# Substitutions in a minibinder against hemerythrin

The binder covers a patch of bacterial hemerythrin where helices present hydrophobic side chains among polar ones, next to a proline-rich loop. The starting design is a three-helix minibinder of 65 residues.

Target sequence: MNITQALVDHHGVLRQLFEQSKTNIAVADDFIRHLTVHHTMEEKYFYDILEGEAQAHKKALEAVNEHHIIEMIIKDLQRFPRDHENFAIKVESLGEYTTHHLDEEETVIFPMAEQLLPPENQATLGTLFAQAKTMLLGITLPPVPGKAGSKAGKALIGAKKKEAPVKPAAVETRTLPPDLGIGSLRK

Starting design: SSEIEKEIAALLKKYLKVKGLDVEEYEDDIEELVDSVKEYKKENPDATNEELAARMFFMAWNFLN

Backbone model:
């Protein structure tokens, strides 16, 4: 499976999780976790490579800037009271912005990358993306045991520390929403 | 078991070429990573080849960049 196909397959999972969150807000945690892992691995195994291609350089930087915007939306959401009526509306805003970003990748950026990158490199990157995604989602690997004394063992420990967005960022400061006539969407 | 480490190492060398990096500069680092996976297998005898590959590739990415 090449890198663009691996990315599109995970986009399908993200879209499904977003749709599910509309009727079950508890799914928002899985949506955010998958989205965070997706963008982390996409930057490492796709955009870092694509930035080196002159024809795609600007597009790659723009896409990564959009990842940073999404990350800021996620941080805002993680600090927001989950029992507030606006929480679900913030999740929907995140999902809609994300969907637009994914659509642009699939229609513009991924076709461009498929023309610019050698097929063998696309296959190598796709394998790396899938393996790293599996590790970060914690589907197949337990937490790292004790350290080895080697340089590679130290890298293993460092990777574990950044592996999962297991986030305590539930800031319980009840920031009251502005009652500025947002009307029927507020409770 | 030893075959999975060789397959992973070969794929890491291909990745270095994709990044435009000199494979020879990383040979010792790759060998250390392979040795780390061997140590992990000793501590985790139930680990599957799939788990070892995923762990090694993720470690290599963070290690190399």

All structures and binding changes here are computational predictions, not laboratory measurements.

At the start, binder helix 1 lays Leu11, Tyr15, Val18 and Lys19 across a target surface that includes Tyr45, Ile49, Thr124, Leu125 and Leu128. Helix 3 adds Phe57, Phe58 and Trp61. Each round modifies the incumbent, the best design so far, and is compared with it.

## 1. F57L

F57L, in helix 3, improves predicted binding and is kept. Phe57 rests against target Leu128 and Gln131, whereas Leu57 touches only Gln131 in a shifted pose. The smaller side chain may let the helices settle together more comfortably.

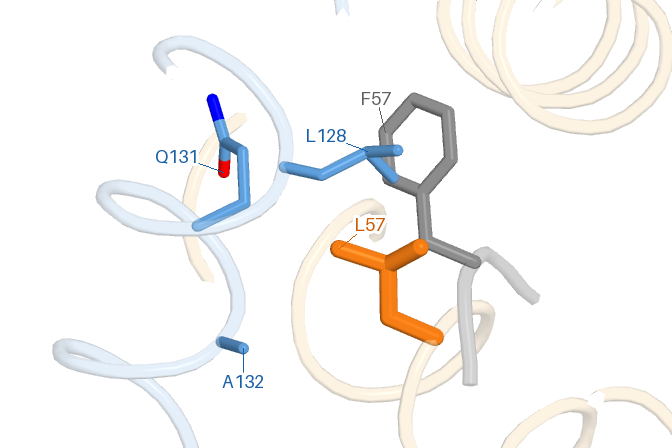
F57L near target Leu128, Gln131 and Ala132, with the old side chain in gray, the new one in orange and target residues in blue. These views use one predicted model apiece and draw its polar contacts as dashes; a bond that most other predictions lack is treated as absent in the text.

## 2. L11F

With L11F in helix 1, predicted affinity falls, so Leu11 stays. The leucine fits against target Thr124, Thr127 and Leu128, while the variant cannot be placed reliably. A rigid aromatic ring is probably too bulky for this site.

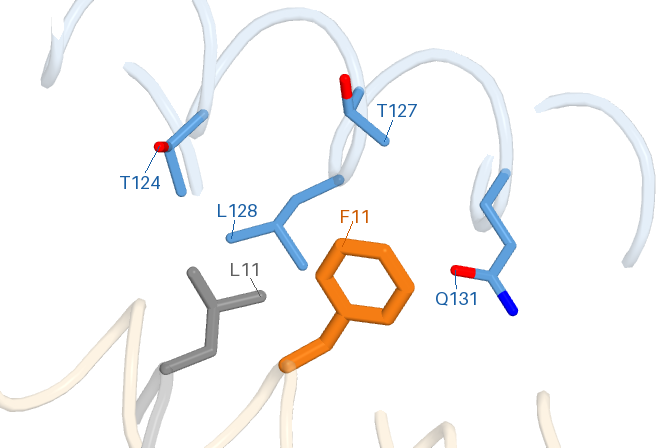
L11F beside target Thr124, Thr127, Leu128 and Gln131.

## 3. E32M

E32M, in helix 2, leaves predicted binding essentially unchanged and is not adopted. Glu32 lies against target Lys151 and Ala152; methionine finds no lasting partner as the binder moves. The glutamate's contacts appear to contribute little.

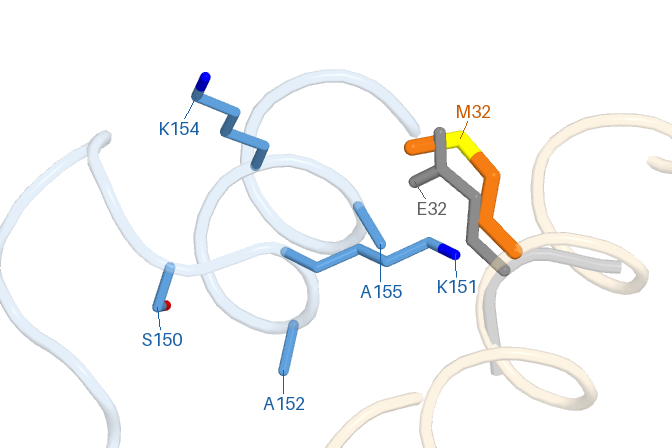
E32M with target Ser150, Lys151, Ala152, Lys154 and Ala155.

## 4. A54E

The helix 3 substitution A54E is predicted to weaken binding, and the incumbent stands. Ala54 sits against target Met135, and with glutamate no dependable binding arrangement emerges. A longer, charged side chain is probably costly to bury against methionine.

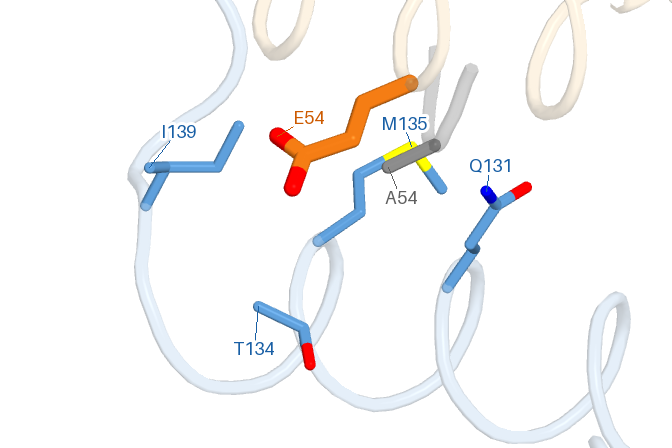
A54E near target Gln131, Thr134, Met135 and Ile139.

## 5. R55K

Predicted affinity is about the same after R55K in helix 3, so Arg55 remains. Arginine only grazes target Pro142, and lysine holds no consistent contact. The binder moves and its Phe58 leaves target Leu141, apparently at little cost.

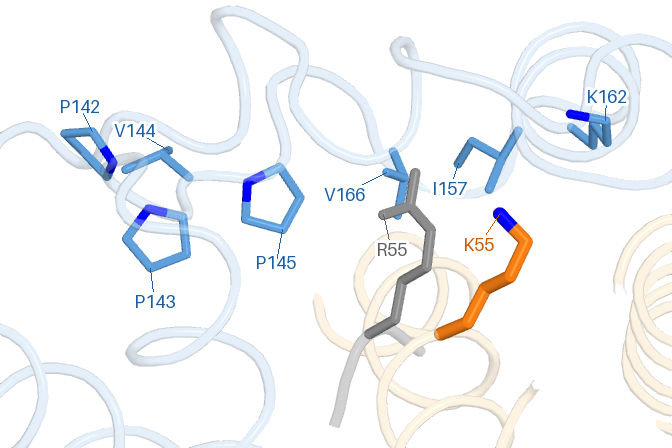
R55K with target residues including Pro142, Pro143, Val144 and Pro145.

## 6. V18I

V18I, in helix 1, raises predicted affinity and joins the incumbent. Isoleucine retains valine's contacts with target Ile49, Asn121 and Leu125 and, in an adjusted pose, also reaches Thr124. Its extra carbon plausibly fills spare room in this partly hydrophobic site.

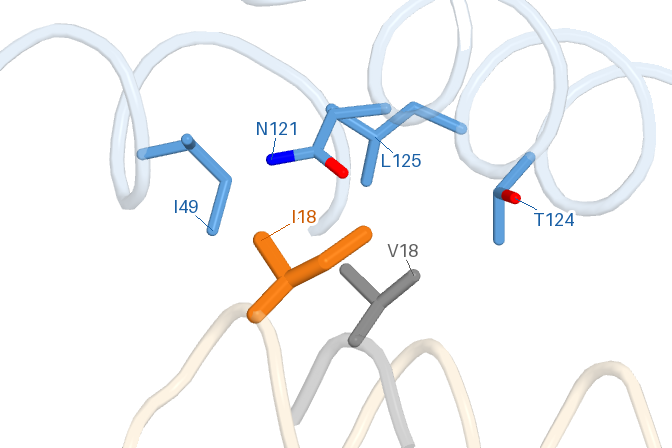
V18I among target Ile49, Asn121, Thr124 and Leu125.

## 7. F58S

In helix 3, F58S is predicted to be harmless, but offers no clear gain and is set aside. Phe58 contacts target Met135 and Ile139, while serine keeps only Met135 as the binder repositions. The ring therefore seems dispensable, although it lies in the interface.

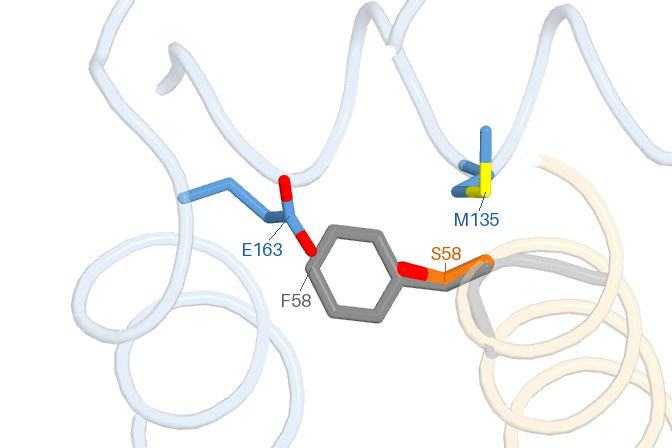
F58S near target Met135 and Glu163, with the old binder superposed on the new pose.

## 8. I8Q

I8Q, in helix 1, is predicted to strengthen binding and is carried forward. Ile8 has no stable target partner, whereas the amide of Gln8 forms a hydrogen bond with target Gln131. In the altered pose, binder Leu57 gains target Ala132, while binder Lys14 and Ala54 lose target Thr124 and Met135, respectively. The new bond is a likely source of the gain, though repacking may contribute.

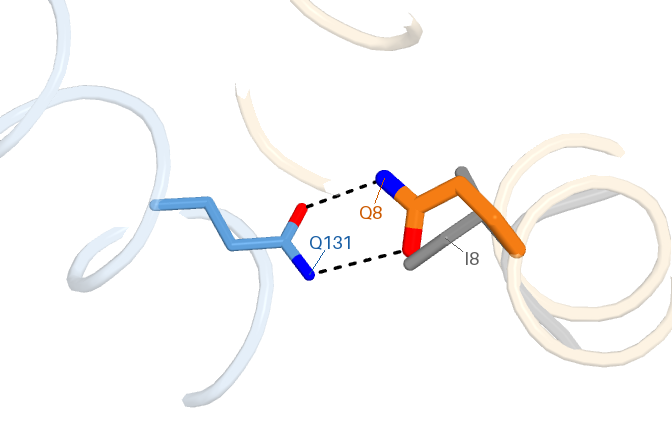
I8Q and target Gln131, with the old binder overlaid on the new pose.

## 9. A53D

Predicted binding is reduced by A53D in helix 3, which is discarded. Ala53 brushes target Gln131, but aspartate makes no persistent contact. The pose changes, with binder Lys14 replacing Leu11 against target Thr124. An unpartnered charge at the interface edge may disturb the binder's seating.

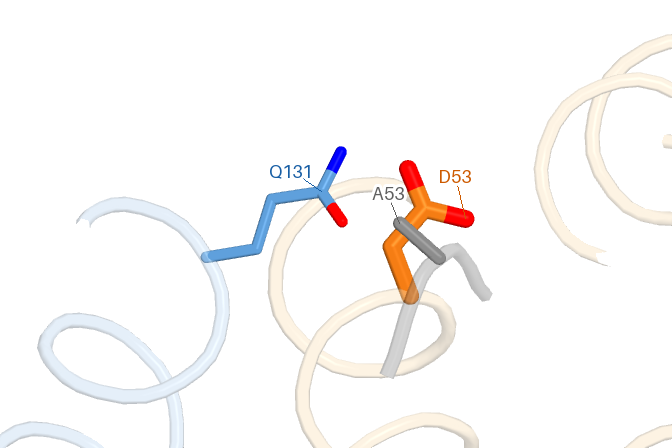
A53D beside target Gln131.

## 10. E43A

After E43A in helix 2, predicted binding is effectively unchanged, and Glu43 is retained. Neither side chain engages the target consistently, which fits a neutral result even though the binder moves.

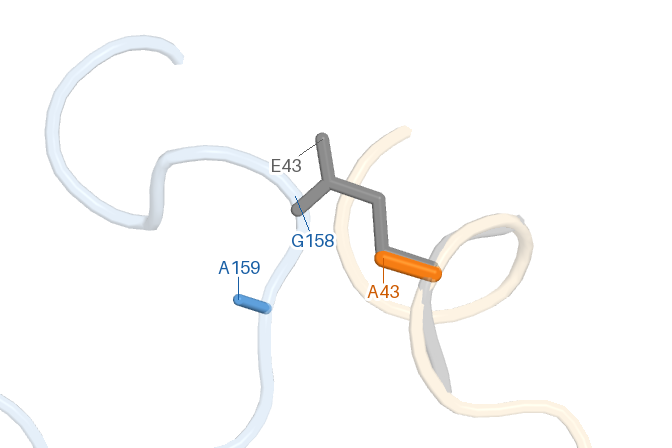
E43A near target Gly158 and Ala159, with the old binder aligned to the new pose.

## 11. Y15F/K19A/E50R/N65L

Predicted affinity is far lower with Y15F/K19A/E50R/N65L, and none of the four is kept. In the incumbent's helix 1, Tyr15 nestles against target Tyr45, Leu125 and Leu128, while Lys19 forms a salt bridge with target Asp48 and touches Ile49. Binder Glu50, in helix 3, skims target Thr140, and the binder's terminal Asn65 hydrogen-bonds to target Lys44.

The variant has no reliable placement. Removing the side chains that pair with target Asp48 and Lys44 is a plausible cause, but the lost tyrosine hydroxyl or the reversed charge at binder position 50 could also matter. Their effects cannot be separated.

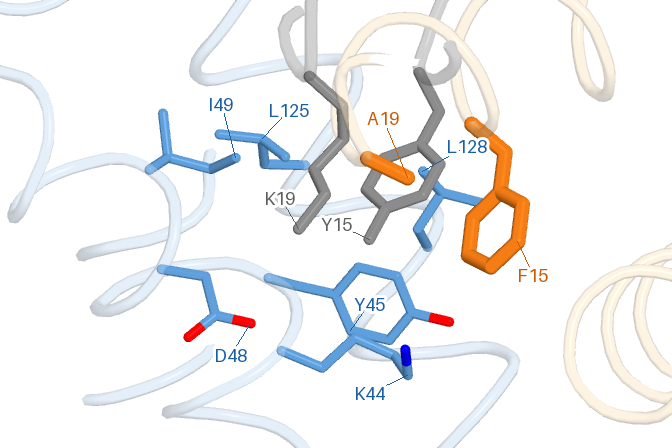
Y15F/K19A near target Lys44, Tyr45, Asp48, Ile49, Leu125 and Leu128, with the variant superposed on the earlier design's pose.

## 12. I18F

I18F, in helix 1, sharply reduces predicted binding, so Ile18 stays. Both side chains touch target Ile49, Asn121, Thr124 and Leu125, so the contacts alone do not explain the drop. Given the shifted pose and the result of V18I, the site seems to have room for slightly more than valine, but not for a ring.

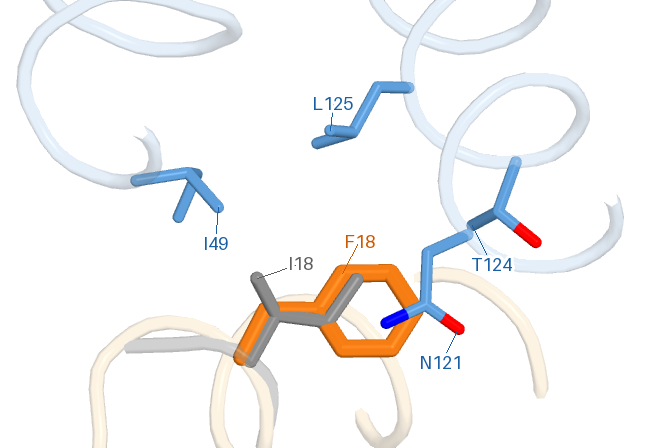
I18F among target Ile49, Asn121, Thr124 and Leu125, with the old binder overlaid on the new pose.

## 13. N44Y/E51Q/R55Y/F58A

Predicted affinity rises with N44Y/E51Q/R55Y/F58A, and all four enter the incumbent. In the binder loop before helix 3, Asn44 has no regular partner, whereas Tyr44 lies against target Pro142 and Pro143 and hydrogen-bonds to the Pro143 backbone. In helix 3, Gln51 trades glutamate's faint touch on target Leu141 for packing against Ile139. Binder Tyr55 grazes target Leu141, as arginine does, along with Val144 and Pro145. Binder Ala58 keeps target Met135 but gives up Leu141.

As the binder resettles, its Tyr40 hydrogen-bonds to the backbone of target Pro142, its Tyr40 and Glu43 meet target Pro145, and its Trp61 loses target Met41. Aromatic rings often pack well against proline, so closer engagement of the target loop may explain the gain, but no single substitution can be credited.

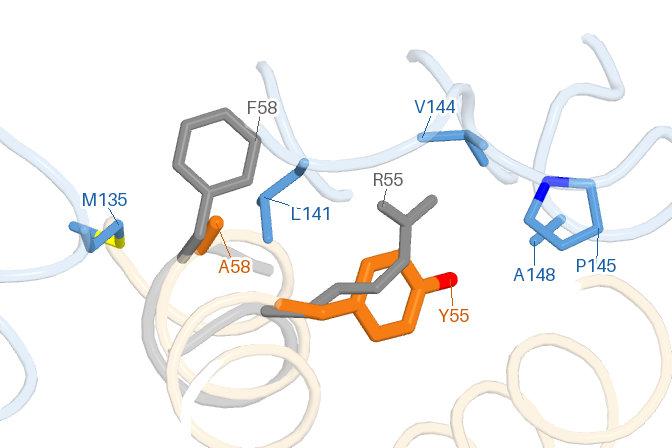
R55Y/F58A near target Met135, Leu141, Val144, Pro145 and Ala148, with the old binder aligned to the new pose.

## 14. L12Y

L12Y, in helix 1, is predicted to be helpful and is adopted. Leu12 scarcely reaches target Leu128, whereas Tyr12 packs against it in a shifted pose. The longer aromatic side chain probably covers more of this hydrophobic surface.

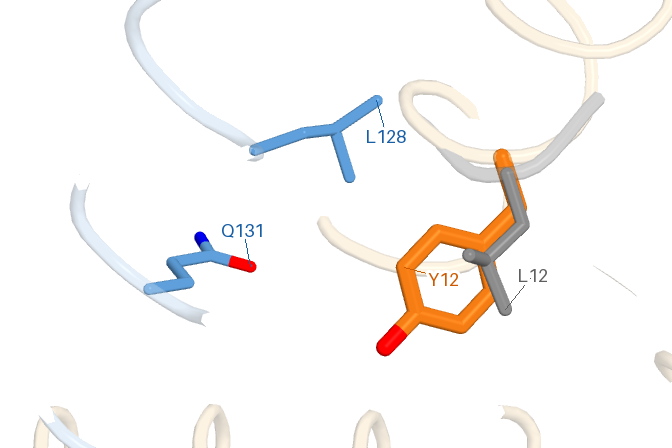
L12Y beside target Leu128 and Gln131.

## 15. A58S

A58S, in helix 3, leaves predicted affinity roughly level, and Ala58 remains. Both residues contact target Met135, and binder Tyr44 gains target Pro145 without evident benefit. As with F58S, this position appears tolerant.

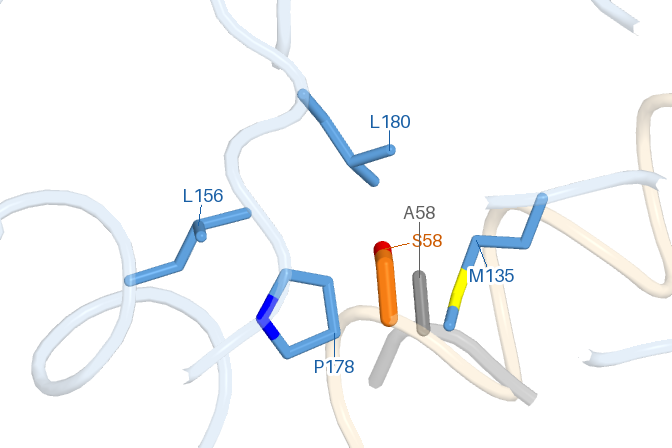
A58S with target Met135, Leu156, Pro178 and Leu180.

## Final design

The best design carries I8Q/L12Y/V18I/N44Y/E51Q/R55Y/F57L/F58A. Its predicted binding is greatly improved over the start, and its interface is modelled with confidence.

Final sequence: SSEIEKEQAALYKKYLKIKGLDVEEYEDDIEELVDSVKEYKKEYPDATNEQLAAYMLAMAWNFLN

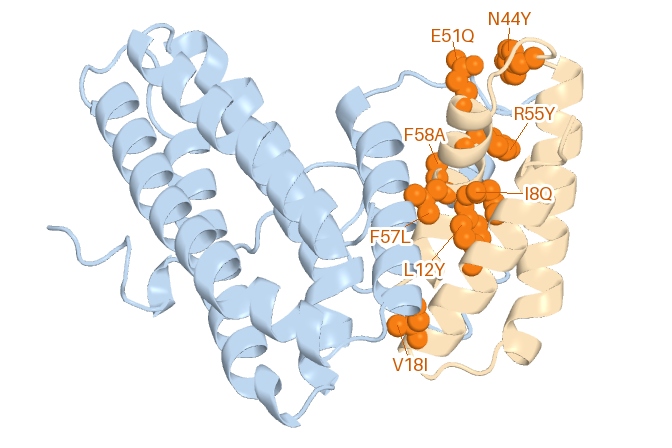
The final complex, with the target in pale blue, the binder in pale orange and side chains that differ from the start as orange spheres.

## What the predictions favor

On binder helix 1, the predictions favor closely sized hydrophobic side chains: leucine at 11 and isoleucine at 18, covering target Ile49, Thr124, Leu125 and Leu128. Tyrosines at binder positions 12 and 15 extend the packing around target Leu128. Polar partners flank this core, with binder Gln8 bonding to target Gln131 and binder Lys19 pairing with target Asp48.

On helix 3, they favor alanine at 54 and leucine at 57 beside target Met135, while binder position 58 needs no large side chain. Binder Trp61, never substituted, spans target Lys44, Tyr45, Ala132, Met135 and Leu136. Tyrosines at binder positions 40, 44 and 55 line the target's proline-rich loop, although their individual contributions are untested.

The predictions disfavor phenylalanine at binder positions 11 and 18, acidic residues at 53 and 54, and the combined change Y15F/K19A/E50R/N65L.